A minibinder against the bS18 alanine N-acetyltransferase

The starting design was a helical minibinder of 74 residues, set against the [ribosomal protein bS18]-alanine N-acetyltransferase of Bacillota. Every structure here, and every gain, loss or tie in binding, was computed rather than measured.

Target sequence: MTNDKENLTLRACSINNLSHLLRIENRCFDNPWTINMLVSEILNQDTHFLCLCKDDEMVGYISLWLVLDNANINNLAIDKPFQNSGYGSYLLNKSIEALKTKNIKEVTLEVRQSNEAALKLYKANGFDIIGVRKDYYIKPTEHAYIMSKRI

Starting design: MEKEERRKLIKEFARVLISAAPDAKKDGEKIKEFISELLSKLTEDPEINAAIRSLKRRAKRILNGFPPREPAAQ

Predicted complex (target, then binder):
Amino acid sequence: MTNDKENLTLRACSINNLSHLLRIENRCFDNPWTINMLVSEILNQDTHFLCLCKDDEMVGYISLWLVLDNANINNLAIDKPFQNSGYGSYLLNKSIEALKTKNIKEVTLEVRQSNEAALKLYKANGFDIIGVRKDYYIKPTEHAYIMSKRI
Amino acid sequence: MEKEERRKLIKEFARVLISAAPDAKKDGEKIKEFISELLSKLTEDPEINAAIRSLKRRAKRILNGFPPREPAAQ
Repeated sequence: MTNDKENLTLRACSINNLSHLLRIENRCFDNPWTINMLVSEILNQDTHFLCLCKDDEMVGYISLWLVLDNANINNLAIDKPFQNSGYGSYLLNKSIEALKTKNIKEVTLEVRQSNEAALKLYKANGFDIIGVRKDYYIKPTEHAYIMSKRI
Repeated sequence: MEKEERRKLIKEFARVLISAAPDAKKDGEKIKEFISELLSKLTEDPEINAAIRSLKRRAKRILNGFPPREPAAQ
């Protein structure tokens, strides 16, 4: 129980991960990225797309768009069996650790104002609300908080 | 234009592209104009040029219908 984070690997996502990525997308999102979108993300040289696995099982993934010294989180998912177990914080912290070697100074993201679980996750990991994007999300329409962490 | 001013402009453009993602069909011509403007700002600075090309690739991604995503993480 205290060793749930043992045997974790965080690596660049590849085509070999595609079936697991698509499964998690379909389980976690009402409007999942398509297979072509996932392939595009894997091949995008401006994107840091990282897959977290426990042994041979995919736990989740994060995609960050890097521009100069800024990173924006495009996507972050933890598969449902691994949710509420600290893996979100682990993945977030480890991916940010990797960004320090890339001269990144700030990480930003958008999140629905009603997404209390994600807000709690980000606040616990040093992100602060810095603004609002009106009507950023659809189905349903909802504002986004803009959150930022300096690193 | 000074290097620091270009860097600030590129970051502002990135924020604009992030904001435009929800409504790419309505903003499509604006995004195409934005791509054209970005390409006109290429310099001899490899870092700045790479960033401008990254903005162009992001704009094309938006035109191709990538939806805005909130995290599904806990």

Binder helices 1 and 3 lay against target Trp65 and Leu68, flanked by salt bridges to target Glu41, Asp46 and Asp69. The binder's C-terminal loop ran from target Trp33 past Phe29 and Arg112 to Leu76 and Tyr122. Below, residues belong to the binder unless identified as the target's.

1. With I10Y and S19K, the binder appeared to bind less tightly in the prediction. Ile10 had packed against target Leu68, and Ser19 had hydrogen-bonded to target Arg133. The candidate could not be placed reliably, but a lysine beside that arginine may have been repelled.

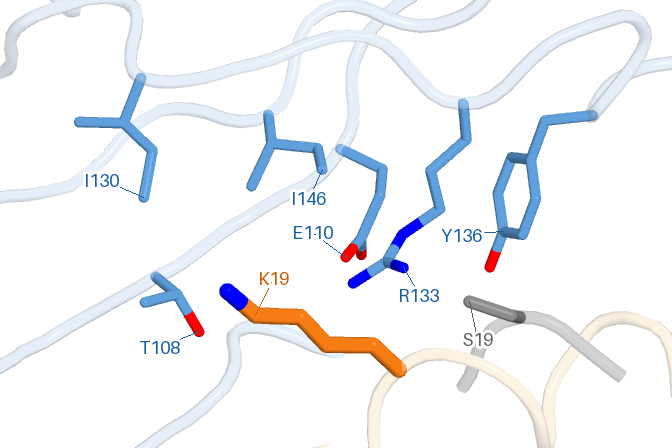
S19K, laid onto the earlier pose near target Glu110, Arg133 and Tyr136, with the old side chain gray, the new one orange and target residues blue. Dashes in these pictures mark polar contacts in a single prediction; the text counts only contacts that most of the models share.

2. K11Y and R57Q were predicted to render the binder less potent than the working design, still the starting sequence. Lys11 and Arg57 had formed salt bridges with target Asp69 and Asp46, respectively. The new pose was uncertain, though neither neutral replacement could supply that charge pairing.

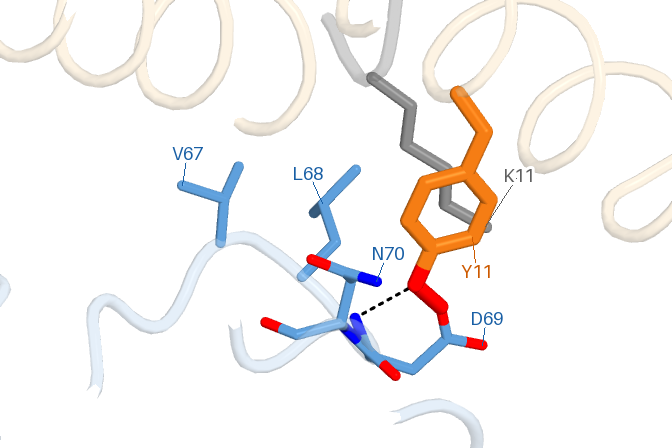
K11Y beside target Leu68, Asp69 and Asn70.

3. With I18W and S19I introduced, predicted affinity fell. Ile18 had rested on target Trp65 and Asn72, its backbone bonded to target Tyr136. No dependable pose emerged. Tryptophan may have been too bulky there, and isoleucine lacked the hydroxyl that Ser19 had offered target Arg133.

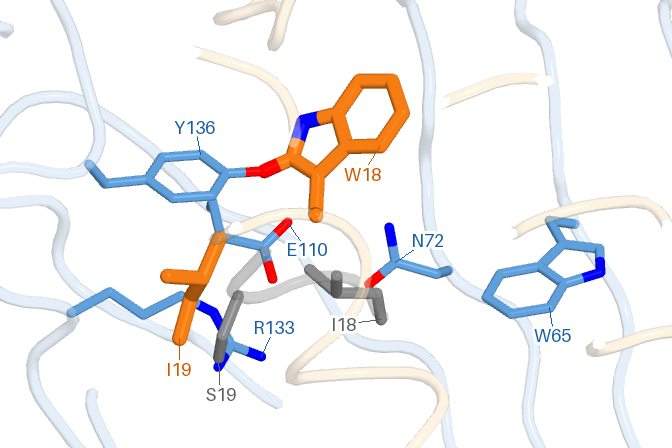
I18W and S19I near target Trp65, Asn72, Arg133 and Tyr136.

4. R15L and R57N made the modelled binder bind worse, and left its placement unclear. Arg15 had only grazed target Asn70 and Arg133, whereas Arg57 had paired with target Asp46. Two setbacks involving Arg57 suggested that its charge mattered, although neither isolated it.

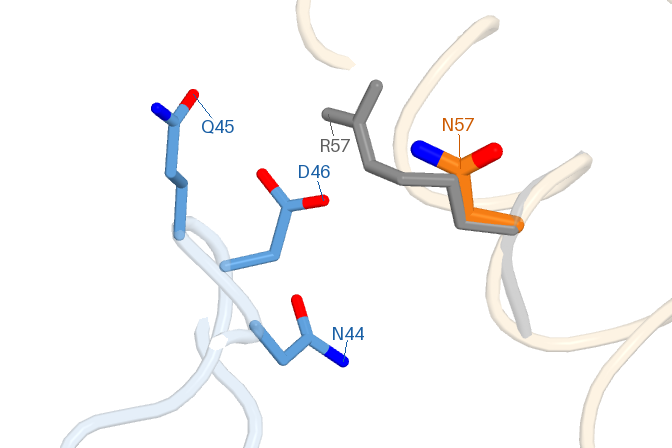
R57N beside target Asn44, Gln45 and Asp46.

5. The binder with R15Q, A51M and R61A was expected to bind less avidly than the working design. Gln15 gained a hydrogen bond to target Arg133, and Met51 touched target Leu68 as alanine had. Ala61 gave up the salt bridge to target Glu41, which Arg58 took over. Arg7 also lost its bridge to target Asp69, so the cost may have been spread across the interface.

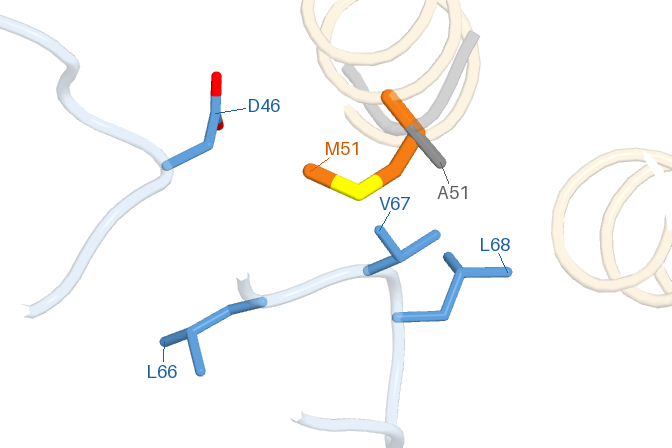
A51M near target Leu66, Val67 and Leu68.

6. With A51V and R58I, the binder appeared to bind far less tightly in the model. Ala51 had sat against target Leu68, while Arg58 had lain on target Trp65 and hydrogen-bonded to target Asn74. The pose was unresolved, but isoleucine offers neither arginine's reach nor its polar tip, and valine may have crowded a close fit.

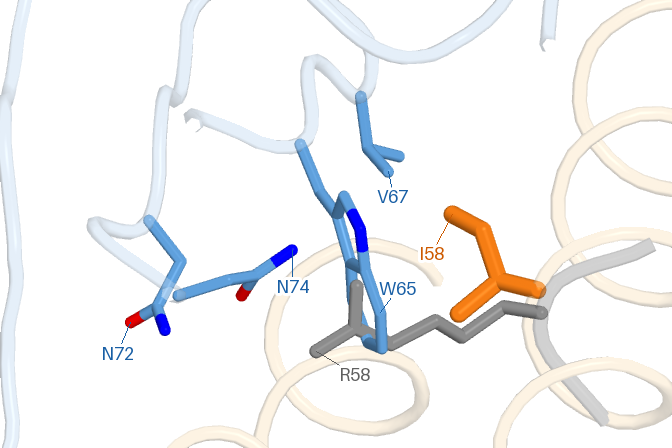
R58I near target Trp65, Asn72 and Asn74.

7. P22S, R61Q and P67F were predicted to make the binder more potent. Ser22 kept proline's contact with target Tyr136 and added a hydrogen bond to its backbone. Gln61 bonded to target Ser40, leaving target Glu41 to pair with Arg58. Phe67 still packed on target Trp33 and Met37, and gained a backbone hydrogen bond to that tryptophan, plausibly because it has the amide hydrogen that proline lacks. All three substitutions entered the working design, their individual shares unknown.

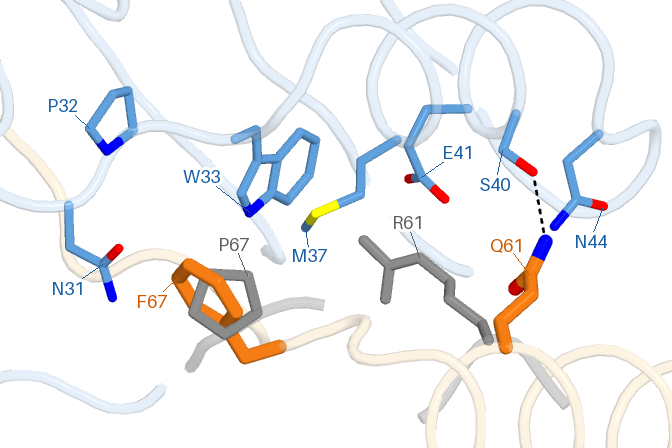
P67F and R61Q among target Trp33, Met37, Ser40 and Glu41.

8. With I10L, S22P and E70I introduced, computed affinity dropped. Leu10 still touched target Leu68, but restoring Pro22 removed the hydrogen bond to target Tyr136. Glu70 had formed a salt bridge with target Arg112 and hydrogen bonds to that residue's backbone and target Asn115. Ile70 merely packed against target Glu110, Val111 and Tyr136, probably a poor exchange, and Phe66 lost contacts too.

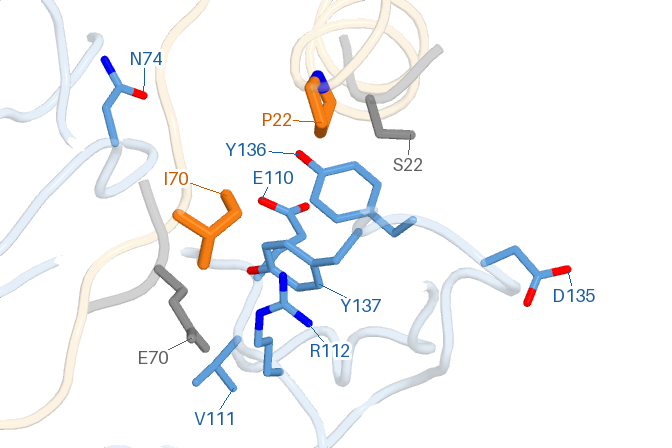
E70I and S22P near target Glu110, Val111, Arg112 and Tyr136.

9. S19D and S54A made the binder bind better, by prediction, and both were carried forward. The contacts explained little: Asp19 only brushed target Arg133 and Tyr136, while Ala54 lost serine's hydrogen bonds to target Asp46 and Trp65 but still packed against the aspartate. A negative charge near target Arg133 may have helped, as may alanine's preference for helices.

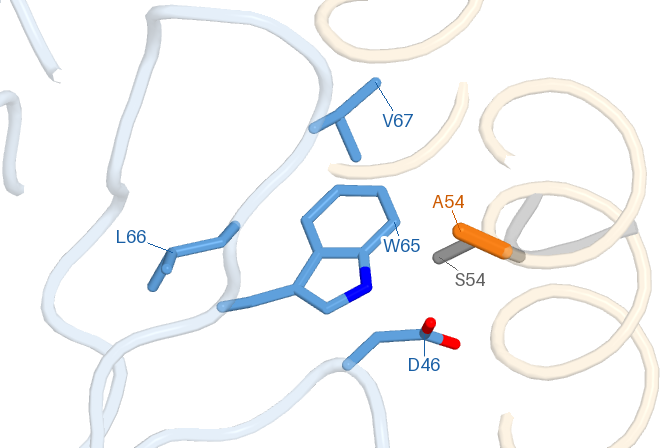
S54A near target Asp46, Trp65 and Val67.

10. The binder with A14M and R69K was expected to bind more avidly, and became the working design. Ala14 had touched only target Trp65, whereas Met14 also reached target Val67 and Asn70, presumably filling spare room. Lys69 lost arginine's salt bridge to target Glu25, but kept the packing on target Phe29 and Trp33 and the bonds to the backbones of target Asn31 and Asn74.

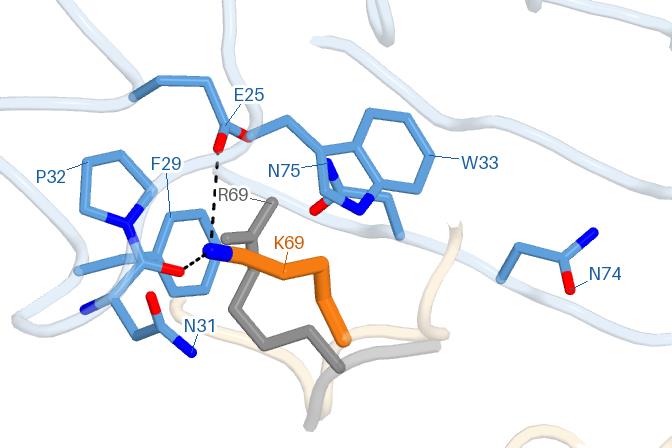
R69K among target Glu25, Phe29, Asn31 and Trp33.

11. With I10M, R58V and Q74S, the binder appeared to bind much less tightly, and its predicted pose was unreliable. Ile10 had touched target Leu68, and Gln74 target Asn84 and Ala117. Arg58 had both covered target Trp65 and paired with target Glu41. A second large loss with a branched hydrophobic residue at 58 implicated that position, though other substitutions accompanied it both times.

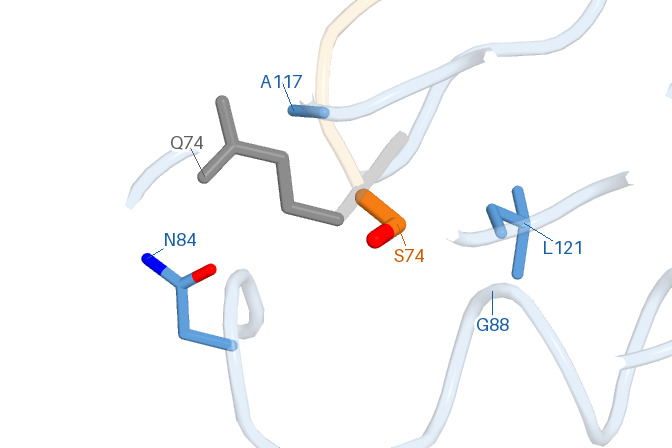
Q74S near target Asn84, Ala117 and Leu121.

12. I48L and E70Q were predicted to render the binder far less potent. Ile48 had made no persistent contact, and Leu48 scarcely reached target Leu68. Gln70 still hydrogen-bonded to target Arg112, but lost the salt bridge and the bond to target Asn115. Since glutamine is nearly glutamate's shape, the missing charge was the likeliest cause.

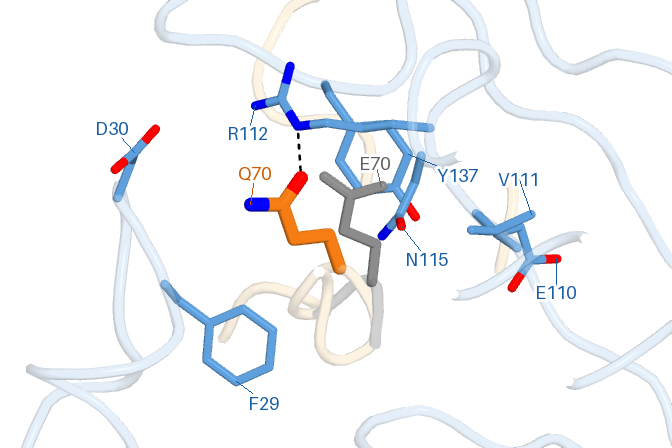
E70Q near target Arg112, Asn115 and Tyr137.

13. With E70Q and A73M introduced, modelled affinity fell steeply. Gln70 left target Arg112 and bonded instead to target Tyr122 and the backbones of target Ile73 and Glu110. Met73 traded alanine's contacts with target Leu76 and Ile78 for target Gln83, and the grip of Leu17 and Ile18 loosened. New neutral hydrogen bonds apparently could not replace the charged pair.

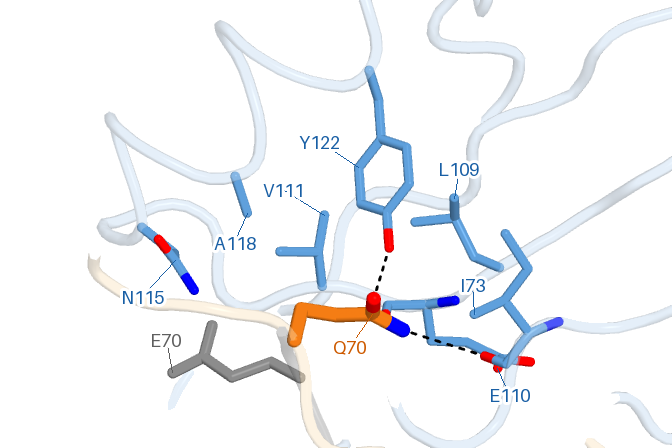
E70Q near target Ile73, Glu110, Val111 and Tyr122.

14. L17F, E70H and A72M made predicted binding far worse. Phe17 stayed on target Trp65, but the pose shifted. His70 moved to target Glu25, Phe29 and Trp33, where Lys69 had been. Met72 packed on target Leu76, Val111 and Tyr122, previously the partners of Pro71, losing alanine's backbone bonds to target Leu76 and Ile78. The loop seemed to have slipped by one residue.

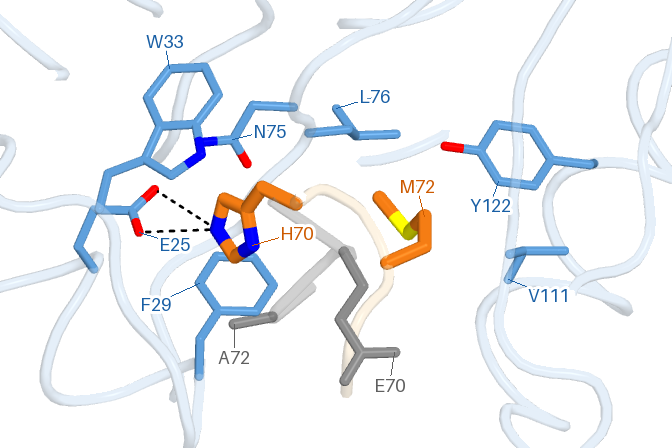
A72M and E70H, with the old binder laid onto the new pose, near target Glu25, Phe29, Leu76 and Tyr122.

15. The binder with P68Q and A73M was expected to bind about as avidly as the working design, which was kept. Gln68 retained the contact with target Tyr136 and added hydrogen bonds to target Asn72, Ile73 and Glu110. Met73 reached beyond target Leu76 to Gly88, Leu121 and Tyr122, while Pro71 and Gln74 each lost a contact, perhaps offsetting the gains. A73M was thus tolerable here, casting further suspicion on E70Q in candidate 13.

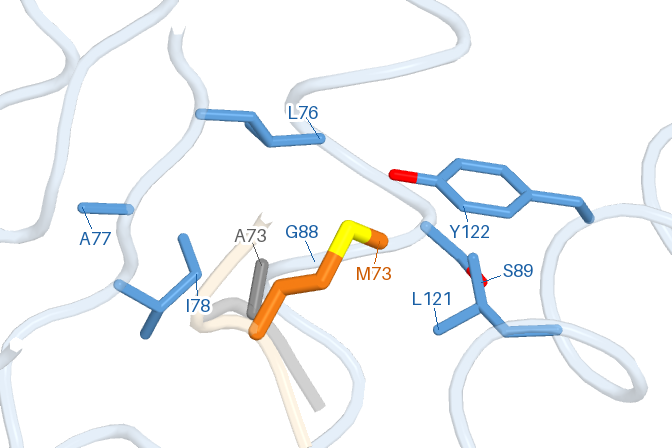
A73M among target Leu76, Gly88, Leu121 and Tyr122.

16. With P71V and A72V, the modelled binder appeared to bind about as tightly, and neither was adopted. Val71 kept most of proline's packing, on target Leu76, Ala118 and Tyr122. Val72 preserved the contacts with target Cys28 and Phe29 and the backbone bonds to target Leu76 and Ile78. Glu70 lost its bond to target Asn115, which the Val71 backbone now engaged. Small hydrophobic residues seemed sufficient here.

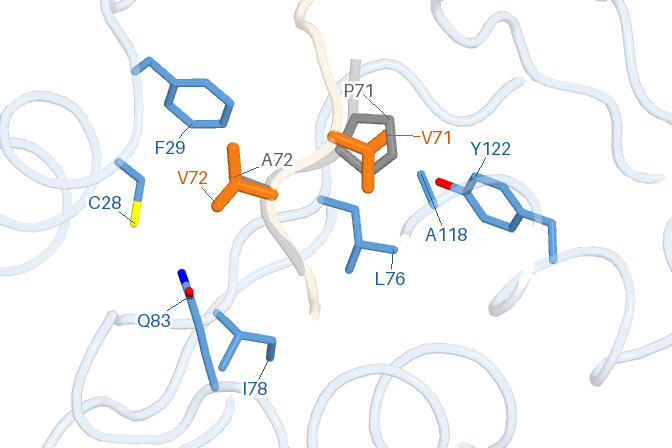
P71V and A72V near target Cys28, Phe29, Leu76 and Tyr122.

17. R7A and Q74R were predicted to leave the binder much less potent. Ala7 lost the salt bridge to target Asp69 and most of the contact with target Leu68. Arg74 kept glutamine's contacts with target Asn84 and Ala117 and added target Gln83. The visible damage therefore lay at position 7, though a penalty from Arg74 could not be excluded.

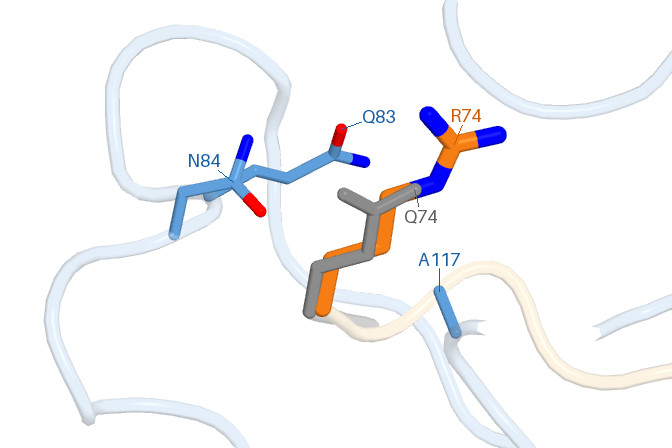
Q74R beside target Gln83, Asn84 and Ala117.

18. With Q61Y and F66R introduced, computed affinity fell sharply. Gln61 had hydrogen-bonded to target Ser40 and Asn44, and Phe66 had packed against target Trp33, Glu41 and Asn74. No trustworthy pose was obtained; tyrosine may have been too large, or arginine a poor stand-in for the aromatic ring.

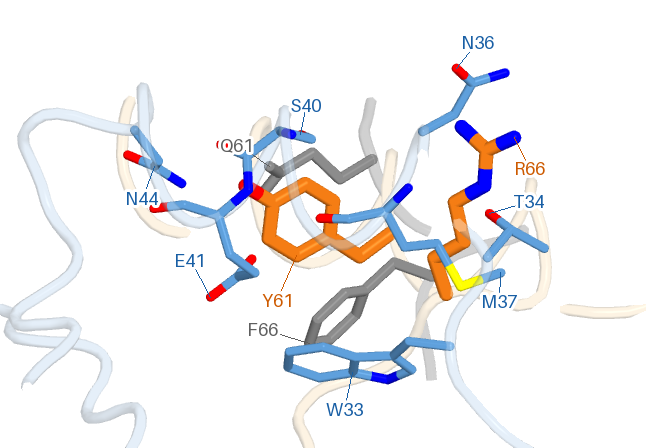
Q61Y and F66R, laid onto the earlier pose, near target Trp33, Ser40, Glu41 and Asn44.

19. D19Q and E70R made the binder bind far worse in the prediction. Asp19 had by now formed a salt bridge with target Arg133, which Gln19 hardly touched. The pose shifted as Arg70 abandoned target Arg112 for target Glu25, and Ser22, Asp23 and Lys25 lost contacts. Charge reversal probably drove the loop toward an acidic partner.

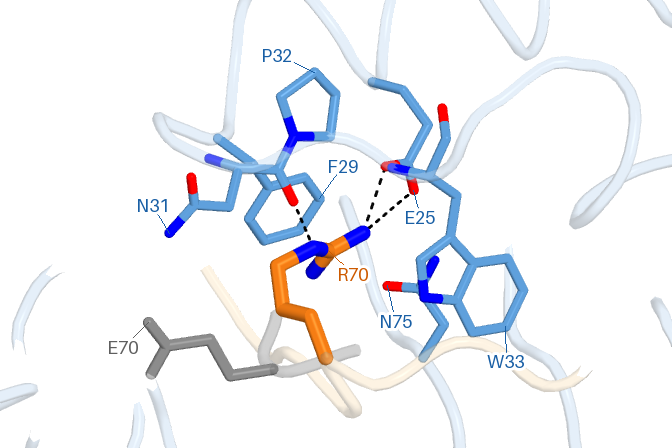
E70R, with the old binder laid onto the new pose, near target Glu25, Phe29, Asn31 and Trp33.

The best design was candidate 10, carrying A14M, S19D, P22S, S54A, R61Q, P67F and R69K. It was predicted to bind far better than the start, with a confidently modelled interface.

Final design: MEKEERRKLIKEFMRVLIDAASDAKKDGEKIKEFISELLSKLTEDPEINAAIRALKRRAKQILNGFFPKEPAAQ

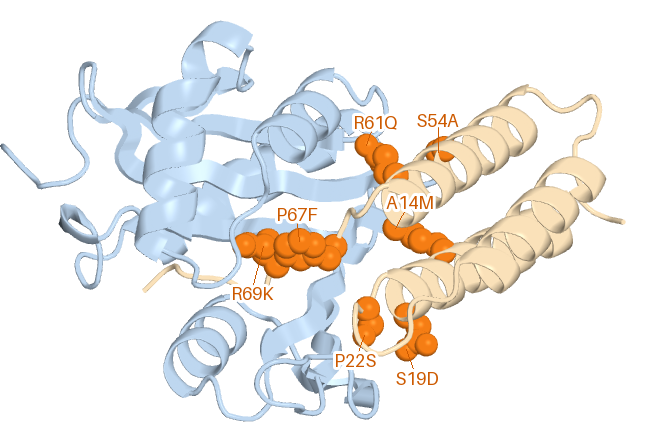
The final complex, with the target pale blue, the binder pale orange and side chains that differ from the start as orange spheres.

For this target, the predictions favored a hydrophobic core bordered by matched charges, although substitutions always came in groups and individual roles remain inferences. Ile10, Met14, Leu17, Ile18, Ala51 and Leu55 covered target Trp65, Val67 and Leu68. Long basic side chains suited positions 7 and 11 opposite target Asp69, 57 opposite target Asp46, and 58 opposite target Glu41. Acids suited 19 opposite target Arg133 and, most clearly, 70 opposite target Arg112, where every replacement accompanied weaker predicted binding.

The models also favored a small hydrogen-bond donor at 22, glutamine at 61, and aromatic rings at 66 and 67 against target Trp33, with Lys69 lying on target Phe29. Small hydrophobic residues at 71 and 72 preserved the loop's packing and backbone pairing, while 68 and 73 tolerated longer side chains. The predictions argued against neutralizing the salt bridges at 7, 11, 57 and 70, placing branched hydrophobic residues at 58, or introducing bulky aromatics at 10, 18 or 61.